Designing a minibinder against a Burkholderia carrier domain

The binder covers a largely helical patch of a carrier domain-containing protein from the Burkholderia cepacia complex, where hydrophobic side chains lie beside acidic ones and short loops. All structures and effects here are computer predictions, and none has been confirmed by experiment.

Target: MSNDTRDTVRTFLQGLTNRPFIDQEENLFERGLLTSLTAMAVVDWIETTFGFTVEGDDLTQANLGSIRAIAAYIDSRLTGAAPVAAGGNACATNAA

Starting binder: SRRRFKRLFRRLAAAQRRGEPTRPILREMARVARSVVEAAGPGNTSGFIWLLRRFLREYPHLQ

Here is the predicted structure of the unmutated complex.
């Protein structure tokens, strides 16, 4: 898994929220770092930066709730694989 | 409706950068959000509907 996506997401979010540092596990919505409008700003940034459309059903706390979650969602969309559950799975589980 | 809300959001962002009035855009976003949420019903908690409900809670003054 590429860490470049996670670093890119963190840099954008720290700039967006004007915070010097955001922990990658921190829940962005429960801590009030993201509002509905700033979440839309993140979605718009993802679409323009990574070149895919974020589907409405993908707008969930599981996909957008932390830096780690956002990075995992982006990586899954770029590879075409379904996102692994939040919290990460150490072993990739392909059914085939 | 989802696409309409996203387009309004992009317009809002552009207006903020240009120092143009944002309140009319926010009002239209609230109208669209309320319409979509009401049509979806209380049982629909899909991601976009969830986000719209949060928007309406954050901007309770907008009609």
């Amino acid at each position: 898994m590429s860490n470049d996506t996670r670093d890119t997401v963190r840099t954008f979010l720290q700039g967006l929220t004007n915070r010097p540092f955001i922990d990658q596990e921190e829940n962005l919505f429960e801590r009030g770092l993201l509002t509905s409008l700033t979440a839309m700003a993140v979605v718009d940034w993802i679409e323009t930066t990574f070149g895919f459309t974020v589907e409405g059903d993908d707008l969930t706390q599981a996909n957008l709730g932390s830096i780690r979650a956002i990075a995992a969602y982006i990586d899954s969309r770029l590879t075409g694989a379904a996102p692994v559950a939040a919290g990460g799975n150490a072993c990739a589980t392909n059914a085939a | 409706s989802r696409r309409r809300f996203k387009r309004l959001f992009r317009r809002l962002a552009a207006a903020q950068r240009r120092g143009e009035p944002t309140r009319p855009i926010l009002r239209e976003m609230a109208r669209v959000a309320r319409s979509v949420v009401e049509a979806a019903g209380p049982g629909n908690t899909s991601g976009f509907i969830w986000l719209l409900r949060r928007f309406l809670r954050e901007y309770p003054h907008l009609q």

The 63-residue binder faces the target with helices 1 and 3 and its tail loop. Every mutation is in the binder, and each trial is made on and compared with the current lead, the best design so far.

1. Problem: What comes of mutating phenylalanine 5 to tryptophan and phenylalanine 9 to tyrosine in helix 1, with glutamate 38 to alanine in helix 2? Solution: Predicted binding is about unchanged, so the starting design stays. Trp5 lies more fully against target Met40, while Tyr9 keeps target Leu37 and Met40 but loses Ala41. Position 38 stays off the interface.

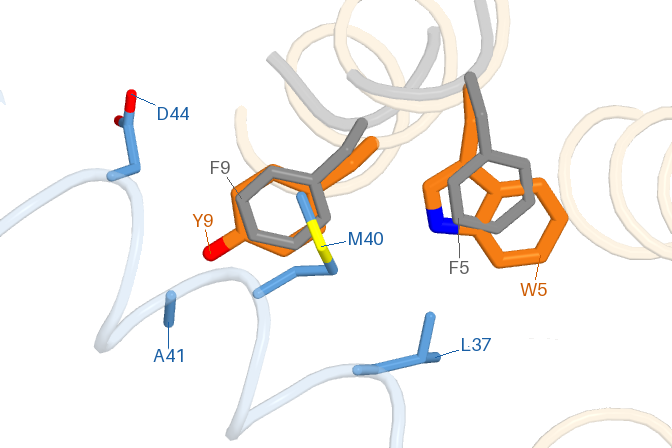
Phenylalanine 9 to tyrosine and phenylalanine 5 to tryptophan by target Leu37, Met40, Ala41 and Asp44, with old side chains gray, new ones orange and target residues blue. In every panel, a dashed line is a polar contact in that particular model; the text goes by what most predictions agree on, which may be fewer bonds.

2. Problem: How do arginine 2 to aspartate, arginine 10 to tyrosine and glutamate 58 to leucine fare? Solution: They are predicted to impair binding, and no reliable pose emerges. Arg10 in helix 1 had a salt bridge to target Asp44, and Glu58 in the tail had hydrogen bonds to target Ser36. Losing these may matter, as may putting an acid by target Gly56, in an already acidic stretch.

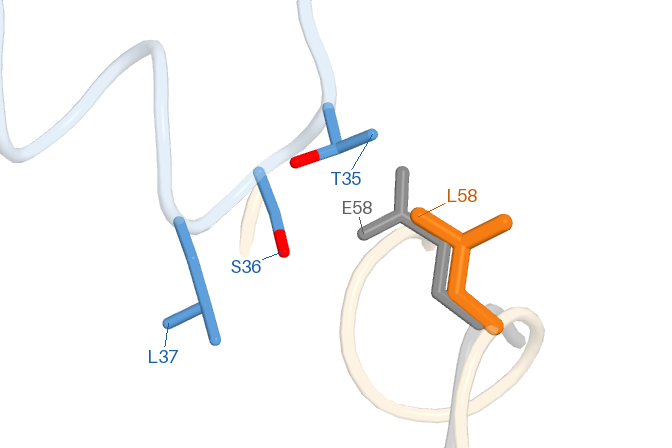
Glutamate 58 to leucine, overlaid on the earlier pose, by target Thr35, Ser36 and Leu37.

3. Problem: What about alanine 13 to valine, glutamine 16 to leucine, proline 24 to glutamate and leucine 51 to isoleucine? Solution: This set is also predicted to impair binding, leaving the pose uncertain. Only Leu51, in helix 3, had steady contacts, with target Ser36 and Met40. Valine and isoleucine branch close to the backbone and may suit these helices less well.

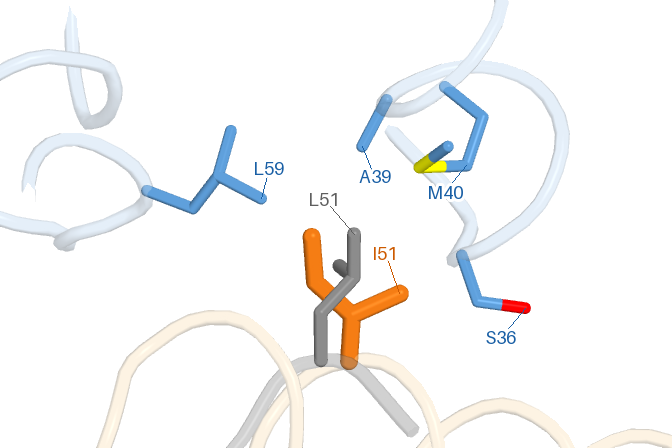
Leucine 51 to isoleucine by target Ser36, Ala39, Met40 and Leu59.

4. Problem: What follows from arginine 2 to tyrosine, serine 35 to alanine and glycine 47 to proline, one in each helix? Solution: They are predicted to improve binding greatly, and this becomes the current lead. Arg2 reached only target Gly56, whereas Tyr2 lies along target Val54, Glu55, Gly56 and Leu59 and hydrogen-bonds to the Val54 backbone. Pro47 rests on target Asp57, Leu59 and Thr60, which glycine only grazed. Ala35 makes no steady contact. Elsewhere, binder Phe5 settles on target Met40, Phe9 reaches target Asp44, and Arg54 bonds to the backbone of target Leu34. Either ring could be contributing.

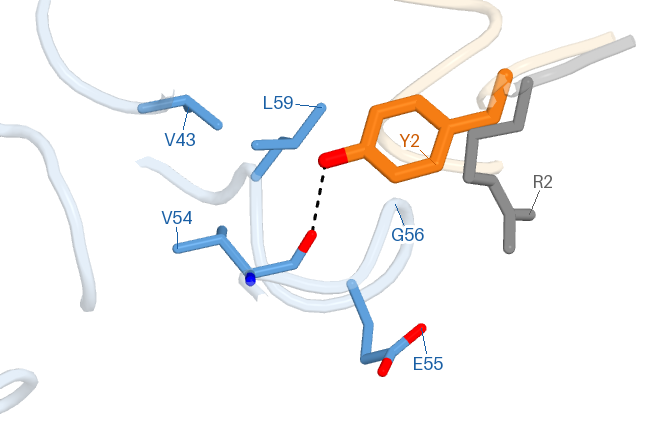
Arginine 2 to tyrosine by target Val43, Val54, Glu55, Gly56 and Leu59.

5. Problem: What is the effect of phenylalanine 9 to tyrosine, arginine 10 to lysine and phenylalanine 48 to leucine? Solution: Conservative as they look, they are predicted to impair binding severely. Lys10 keeps salt bridges to target Asp44 and Glu47, but positions 9 and 10 no longer pack against Asp44. Leu48 in helix 3, like the phenylalanine, only brushes the target. Binder Tyr2 loses its packing on target Val54, and Leu51 on target Met40, suggesting a looser fit overall.

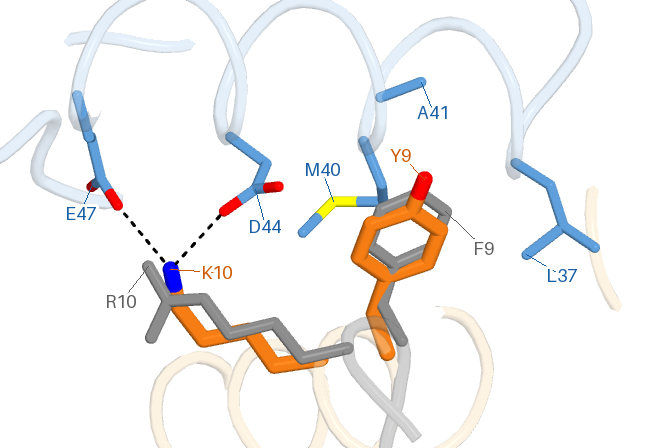
Phenylalanine 9 to tyrosine and arginine 10 to lysine by target Leu37, Met40, Ala41, Asp44 and Glu47.

6. Problem: How does the design respond to arginine 10 to histidine, proline 47 to phenylalanine, leucine 51 to methionine and tyrosine 59 to valine? Solution: The set is predicted to impair binding sharply. His10, shorter and mostly uncharged, replaces the salt bridges with a hydrogen bond to target Asp44. Phe47 trades target Asp57 for Phe29, Met51 adds target Ala39, and Val59 loses target Leu37. The new hydrophobic contacts may not repay the lost charge pairing.

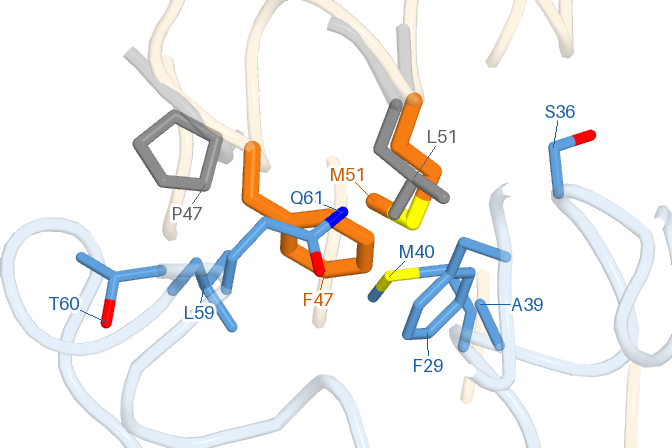
Proline 47 to phenylalanine and leucine 51 to methionine, old binder overlaid on the new pose, by target Phe29, Ala39, Met40 and Leu59.

7. Problem: What happens with proline 47 to valine, phenylalanine 48 to tyrosine, tryptophan 50 to tyrosine and glutamate 58 to glycine? Solution: They are predicted to impair binding heavily, with no dependable pose. The mutations shrink the helix 3 ring that met target Phe29 and delete the carboxylate at target Ser36. Either could matter, as could the changes facing target Leu59.

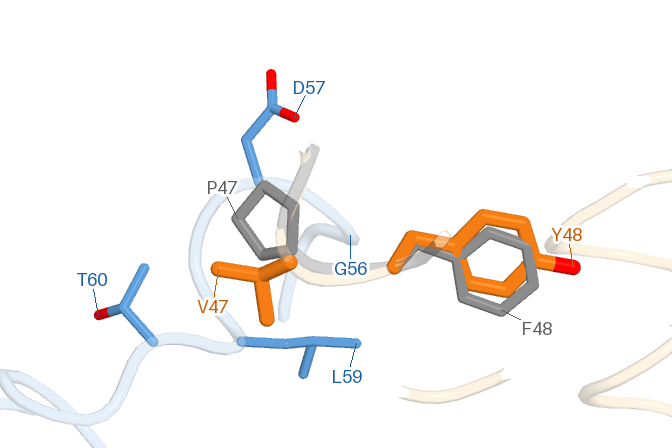
Proline 47 to valine and phenylalanine 48 to tyrosine, overlaid on the earlier pose, by target Gly56, Asp57, Leu59 and Thr60.

8. Problem: How do phenylalanine 9 to valine, arginine 10 to leucine, proline 47 to tyrosine and leucine 51 to tryptophan perform? Solution: Together they are predicted to impair binding greatly, and the binder cannot be placed with confidence. Helix 1 gives up its ring over target Leu37, Met40 and Ala41, along with a positive charge. Helix 3 gains bulk that may crowd target Met40 and Leu59.

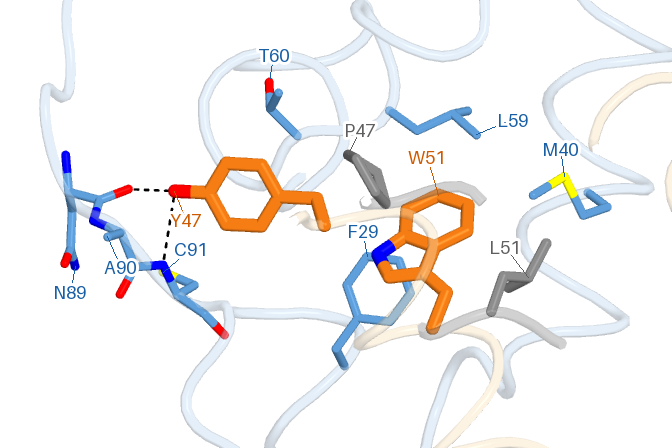
Proline 47 to tyrosine and leucine 51 to tryptophan by target Phe29, Met40, Leu59 and Thr60.

9. Problem: What do glutamine 16 to arginine, proline 24 to glutamate, tyrosine 59 to proline and proline 60 to arginine bring? Solution: They are predicted to improve binding, and the variant becomes the current lead. The contacts do not explain why. Arg16 in helix 1 only grazes target Leu37, the tail loses Tyr59's contact with that residue, and positions 24 and 60 stay off the interface.

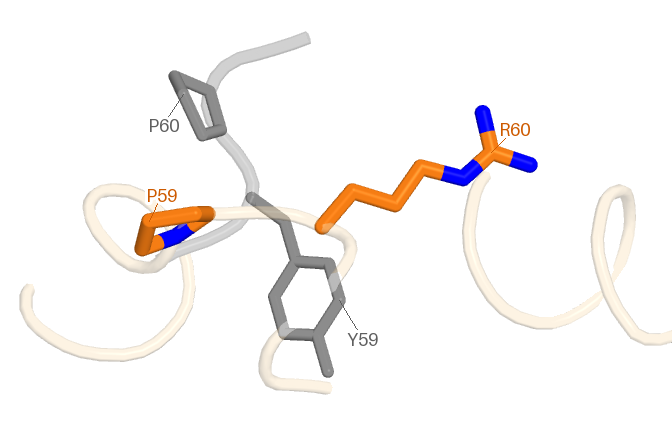
Tyrosine 59 to proline and proline 60 to arginine, old binder overlaid on the new pose, with no target residue near enough to draw.

10. Problem: What results from arginine 23 to threonine, valine 36 to alanine and proline 47 to glycine? Solution: Predicted binding holds about level, and the current lead stays. Neither helix 2 position has steady contacts. Gly47 gives up proline's packing, but binder Trp50 now meets target Leu59 and Thr60, and Phe48 forms a backbone hydrogen bond with target Gly56. These neighbours seem to compensate, which points toward Tyr2 as a source of the gain in trial 4.

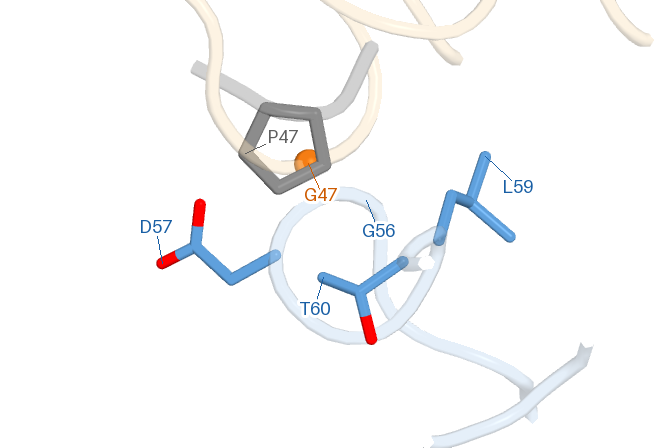
Proline 47 to glycine by target Gly56, Asp57, Leu59 and Thr60.

11. Problem: What about tyrosine 2 to phenylalanine, phenylalanine 55 to histidine, leucine 62 to aspartate and glutamine 63 to arginine? Solution: The combination is predicted to impair binding. Lacking a hydroxyl, Phe2 loses the hydrogen bond and packing at target Val54 and touches Met40 instead. His55 in helix 3 keeps target Leu37 and bonds to Ser36, while the tail loses faint contacts. New backbone bonds from binder Lys6 to target Val54 and binder Arg54 to target Phe29 apparently do not make up the difference.

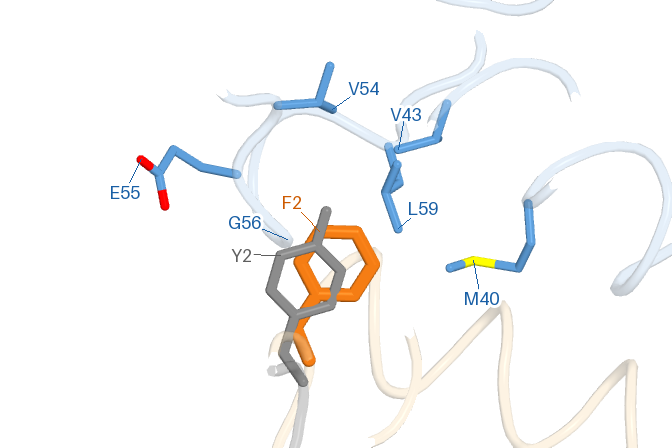
Tyrosine 2 to phenylalanine by target Met40, Val54, Glu55, Gly56 and Leu59.

12. Problem: How do arginine 16 to tyrosine, phenylalanine 55 to glutamate, glutamate 58 to lysine and glutamine 63 to tyrosine turn out? Solution: They are predicted to impair binding severely, and no trustworthy pose remains. A charge replaces the ring that covered hydrophobic target Leu37, and lysine cannot accept the hydrogen bonds Glu58 made with target Ser36. Both are plausible causes.

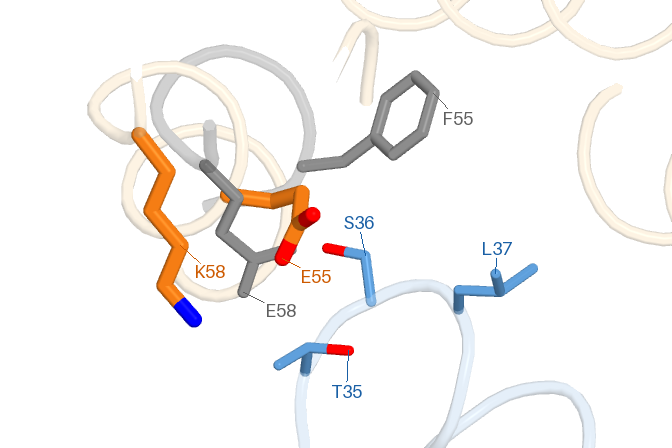
Phenylalanine 55 to glutamate and glutamate 58 to lysine by target Thr35, Ser36 and Leu37.

13. Problem: What if tyrosine 2 to phenylalanine comes with serine 46 to leucine and arginine 54 to asparagine? Solution: This too is predicted to impair binding. Phe2 again loses target Val54, though binder Lys6 bonds there. The shorter Asn54 in helix 3 no longer reaches the backbone of target Leu34, and Leu46, in a loop, has no steady contact. The repeat suggests that the tyrosine hydroxyl matters, without isolating it.

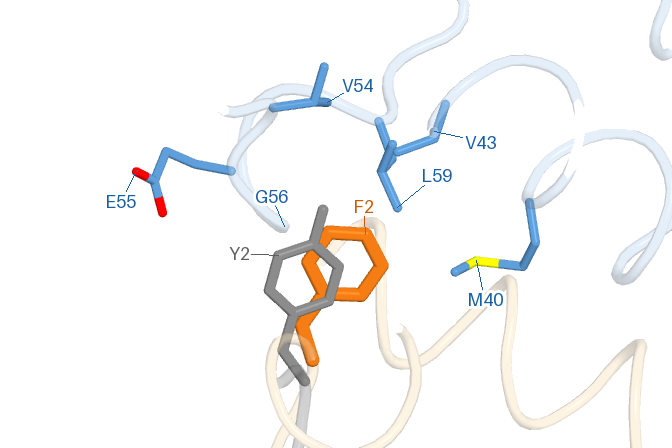
Tyrosine 2 to phenylalanine by target Met40, Val43, Val54 and Leu59.

14. Problem: What comes of tyrosine 2 to leucine, phenylalanine 5 to tyrosine and phenylalanine 9 to histidine? Solution: These helix 1 mutations are predicted to impair binding greatly. Leu2 retains only target Glu55, while Tyr5 stays on target Met40. His9 bonds to the backbone of target Leu37 but stops packing against it and Asp44. Smaller side chains at 2 and 9 probably leave hydrophobic surface uncovered.

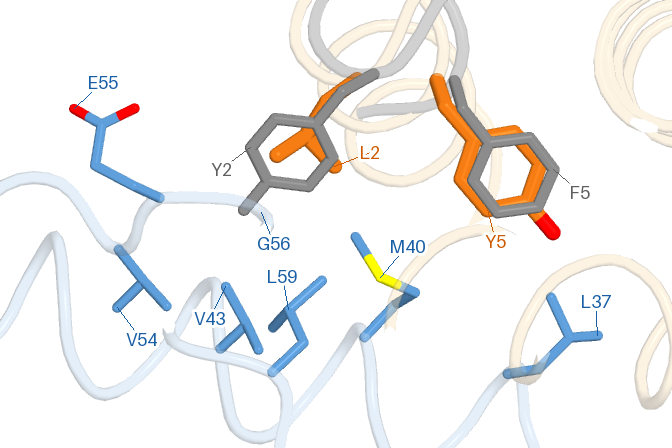
Tyrosine 2 to leucine and phenylalanine 5 to tyrosine by target Leu37, Met40, Val54, Glu55 and Leu59.

15. Problem: What is the effect of tyrosine 2 to lysine, proline 47 to isoleucine, leucine 51 to glutamine and glutamate 58 to histidine? Solution: The set is predicted to impair binding heavily, with the pose unresolved. It removes the ring at target Val54 and the carboxylate at target Ser36, and makes the side chain facing target Met40 polar. The blame cannot be divided.

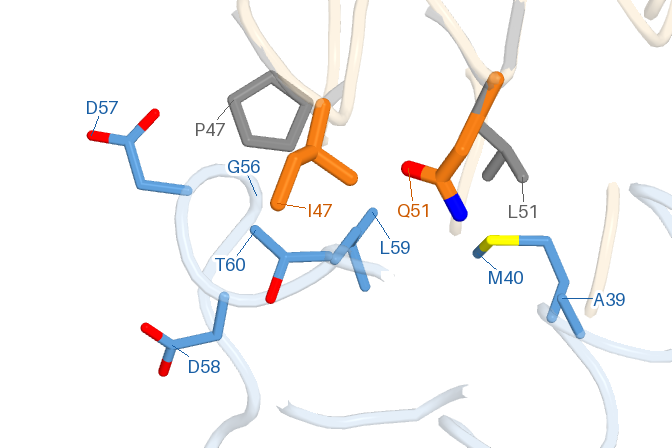
Proline 47 to isoleucine and leucine 51 to glutamine, overlaid on the earlier pose, by target Ala39, Met40, Leu59 and Thr60.

16. Problem: How do phenylalanine 9 to tyrosine, arginine 54 to glutamine, phenylalanine 55 to alanine and glutamate 58 to glutamine fare? Solution: They are predicted to impair binding sharply. Gln54 loses target Leu34, Tyr9 and Ala55 both leave target Leu37, and Gln58 lets go of target Thr35 and Ser36. Since Tyr9 was tolerated in trial 1, the losses around helix 3 are the likelier cause.

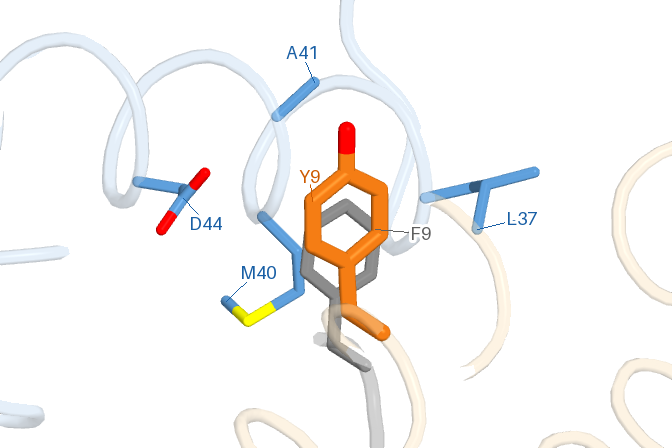
Phenylalanine 9 to tyrosine by target Leu37, Met40, Ala41 and Asp44.

17. Problem: What follows from leucine 12 to alanine, proline 47 to isoleucine and phenylalanine 55 to leucine? Solution: They are predicted to impair binding greatly. Ala12 in helix 1 falls short of target Leu37, Ile47 trades target Asp57 for Phe29, and Leu55 keeps target Leu37 and adds Ser36. Binder Leu51 leaves target Met40, and Glu58 loses its bond to the target Ser36 backbone, so helix 3 may sit less well.

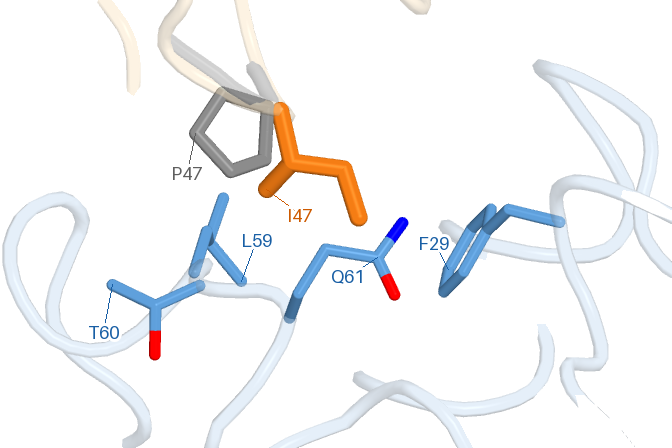
Proline 47 to isoleucine, old binder overlaid on the new pose, by target Phe29, Leu59, Thr60 and Gln61.

18. Problem: What happens with tyrosine 2 to valine, lysine 6 to tyrosine, leucine 12 to tyrosine and glutamate 58 to aspartate? Solution: They are predicted to impair binding severely, yielding no credible pose. Valine cannot mimic tyrosine at target Val54, Tyr6 cannot keep lysine's salt bridge to target Glu47, and Tyr12 may crowd target Leu37. Aspartate retains the charge but may be too short for target Ser36.

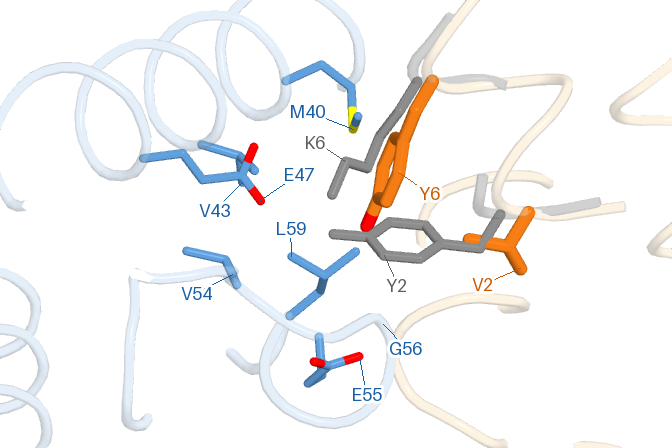
Lysine 6 to tyrosine and tyrosine 2 to valine, overlaid on the earlier pose, by target Met40, Glu47, Val54 and Gly56.

19. Problem: What about tyrosine 2 to arginine, phenylalanine 5 to isoleucine, leucine 12 to asparagine and proline 47 to aspartate? Solution: The set is predicted to impair binding greatly, and the pose is again unreliable. The rings at target Val54 and Met40 disappear, a polar group replaces the leucine at target Leu37, and Asp47 may repel target Asp57.

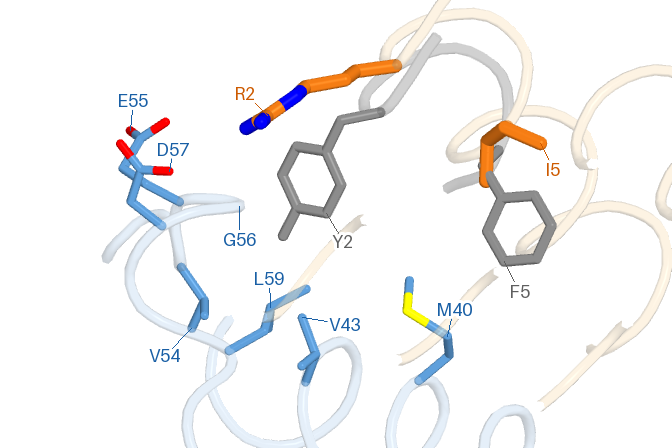
Tyrosine 2 to arginine and phenylalanine 5 to isoleucine, overlaid on the earlier pose, by target Met40, Val54, Asp57 and Leu59.

The best design comes from trial 9 and also carries the mutations of trial 4. It is predicted to bind far better than the start, with a confidently modelled interface.

Final binder: SYRRFKRLFRRLAAARRRGEPTREILREMARVARAVVEAAGPGNTSPFIWLLRRFLREPRHLQ

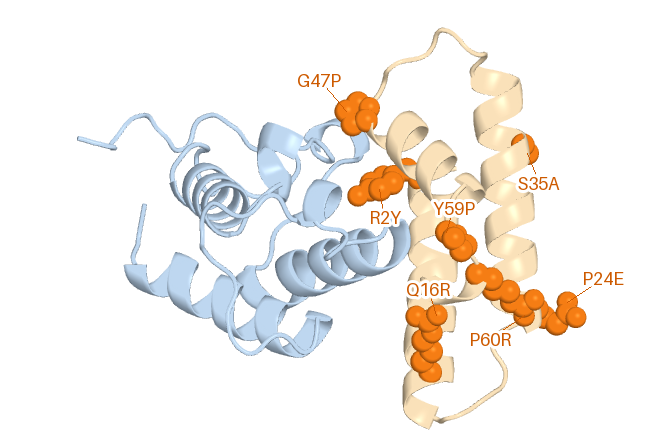
The final complex, with the target pale blue, the binder pale orange and side chains that differ from the start as orange spheres.

Although mutations always came in groups, the predictions favor a consistent pattern. Target Leu37 and Met40 want hydrophobic cover, supplied by binder Phe5, Phe9, Leu12, Leu51 and Phe55, with Trp50 on target Phe29. Around this core, the models favor tyrosine at binder position 2 for the target Val54 backbone, Lys6 and Arg10 for target Asp44 and Glu47, Arg54 for the target Leu34 backbone, and Glu58 for target Ser36. Binder position 47 does well with proline or glycine. The predictions argue against bulk there, against shrinking the core side chains or making them polar, and against replacing Tyr2, Arg10 or Glu58, even with close chemical relatives.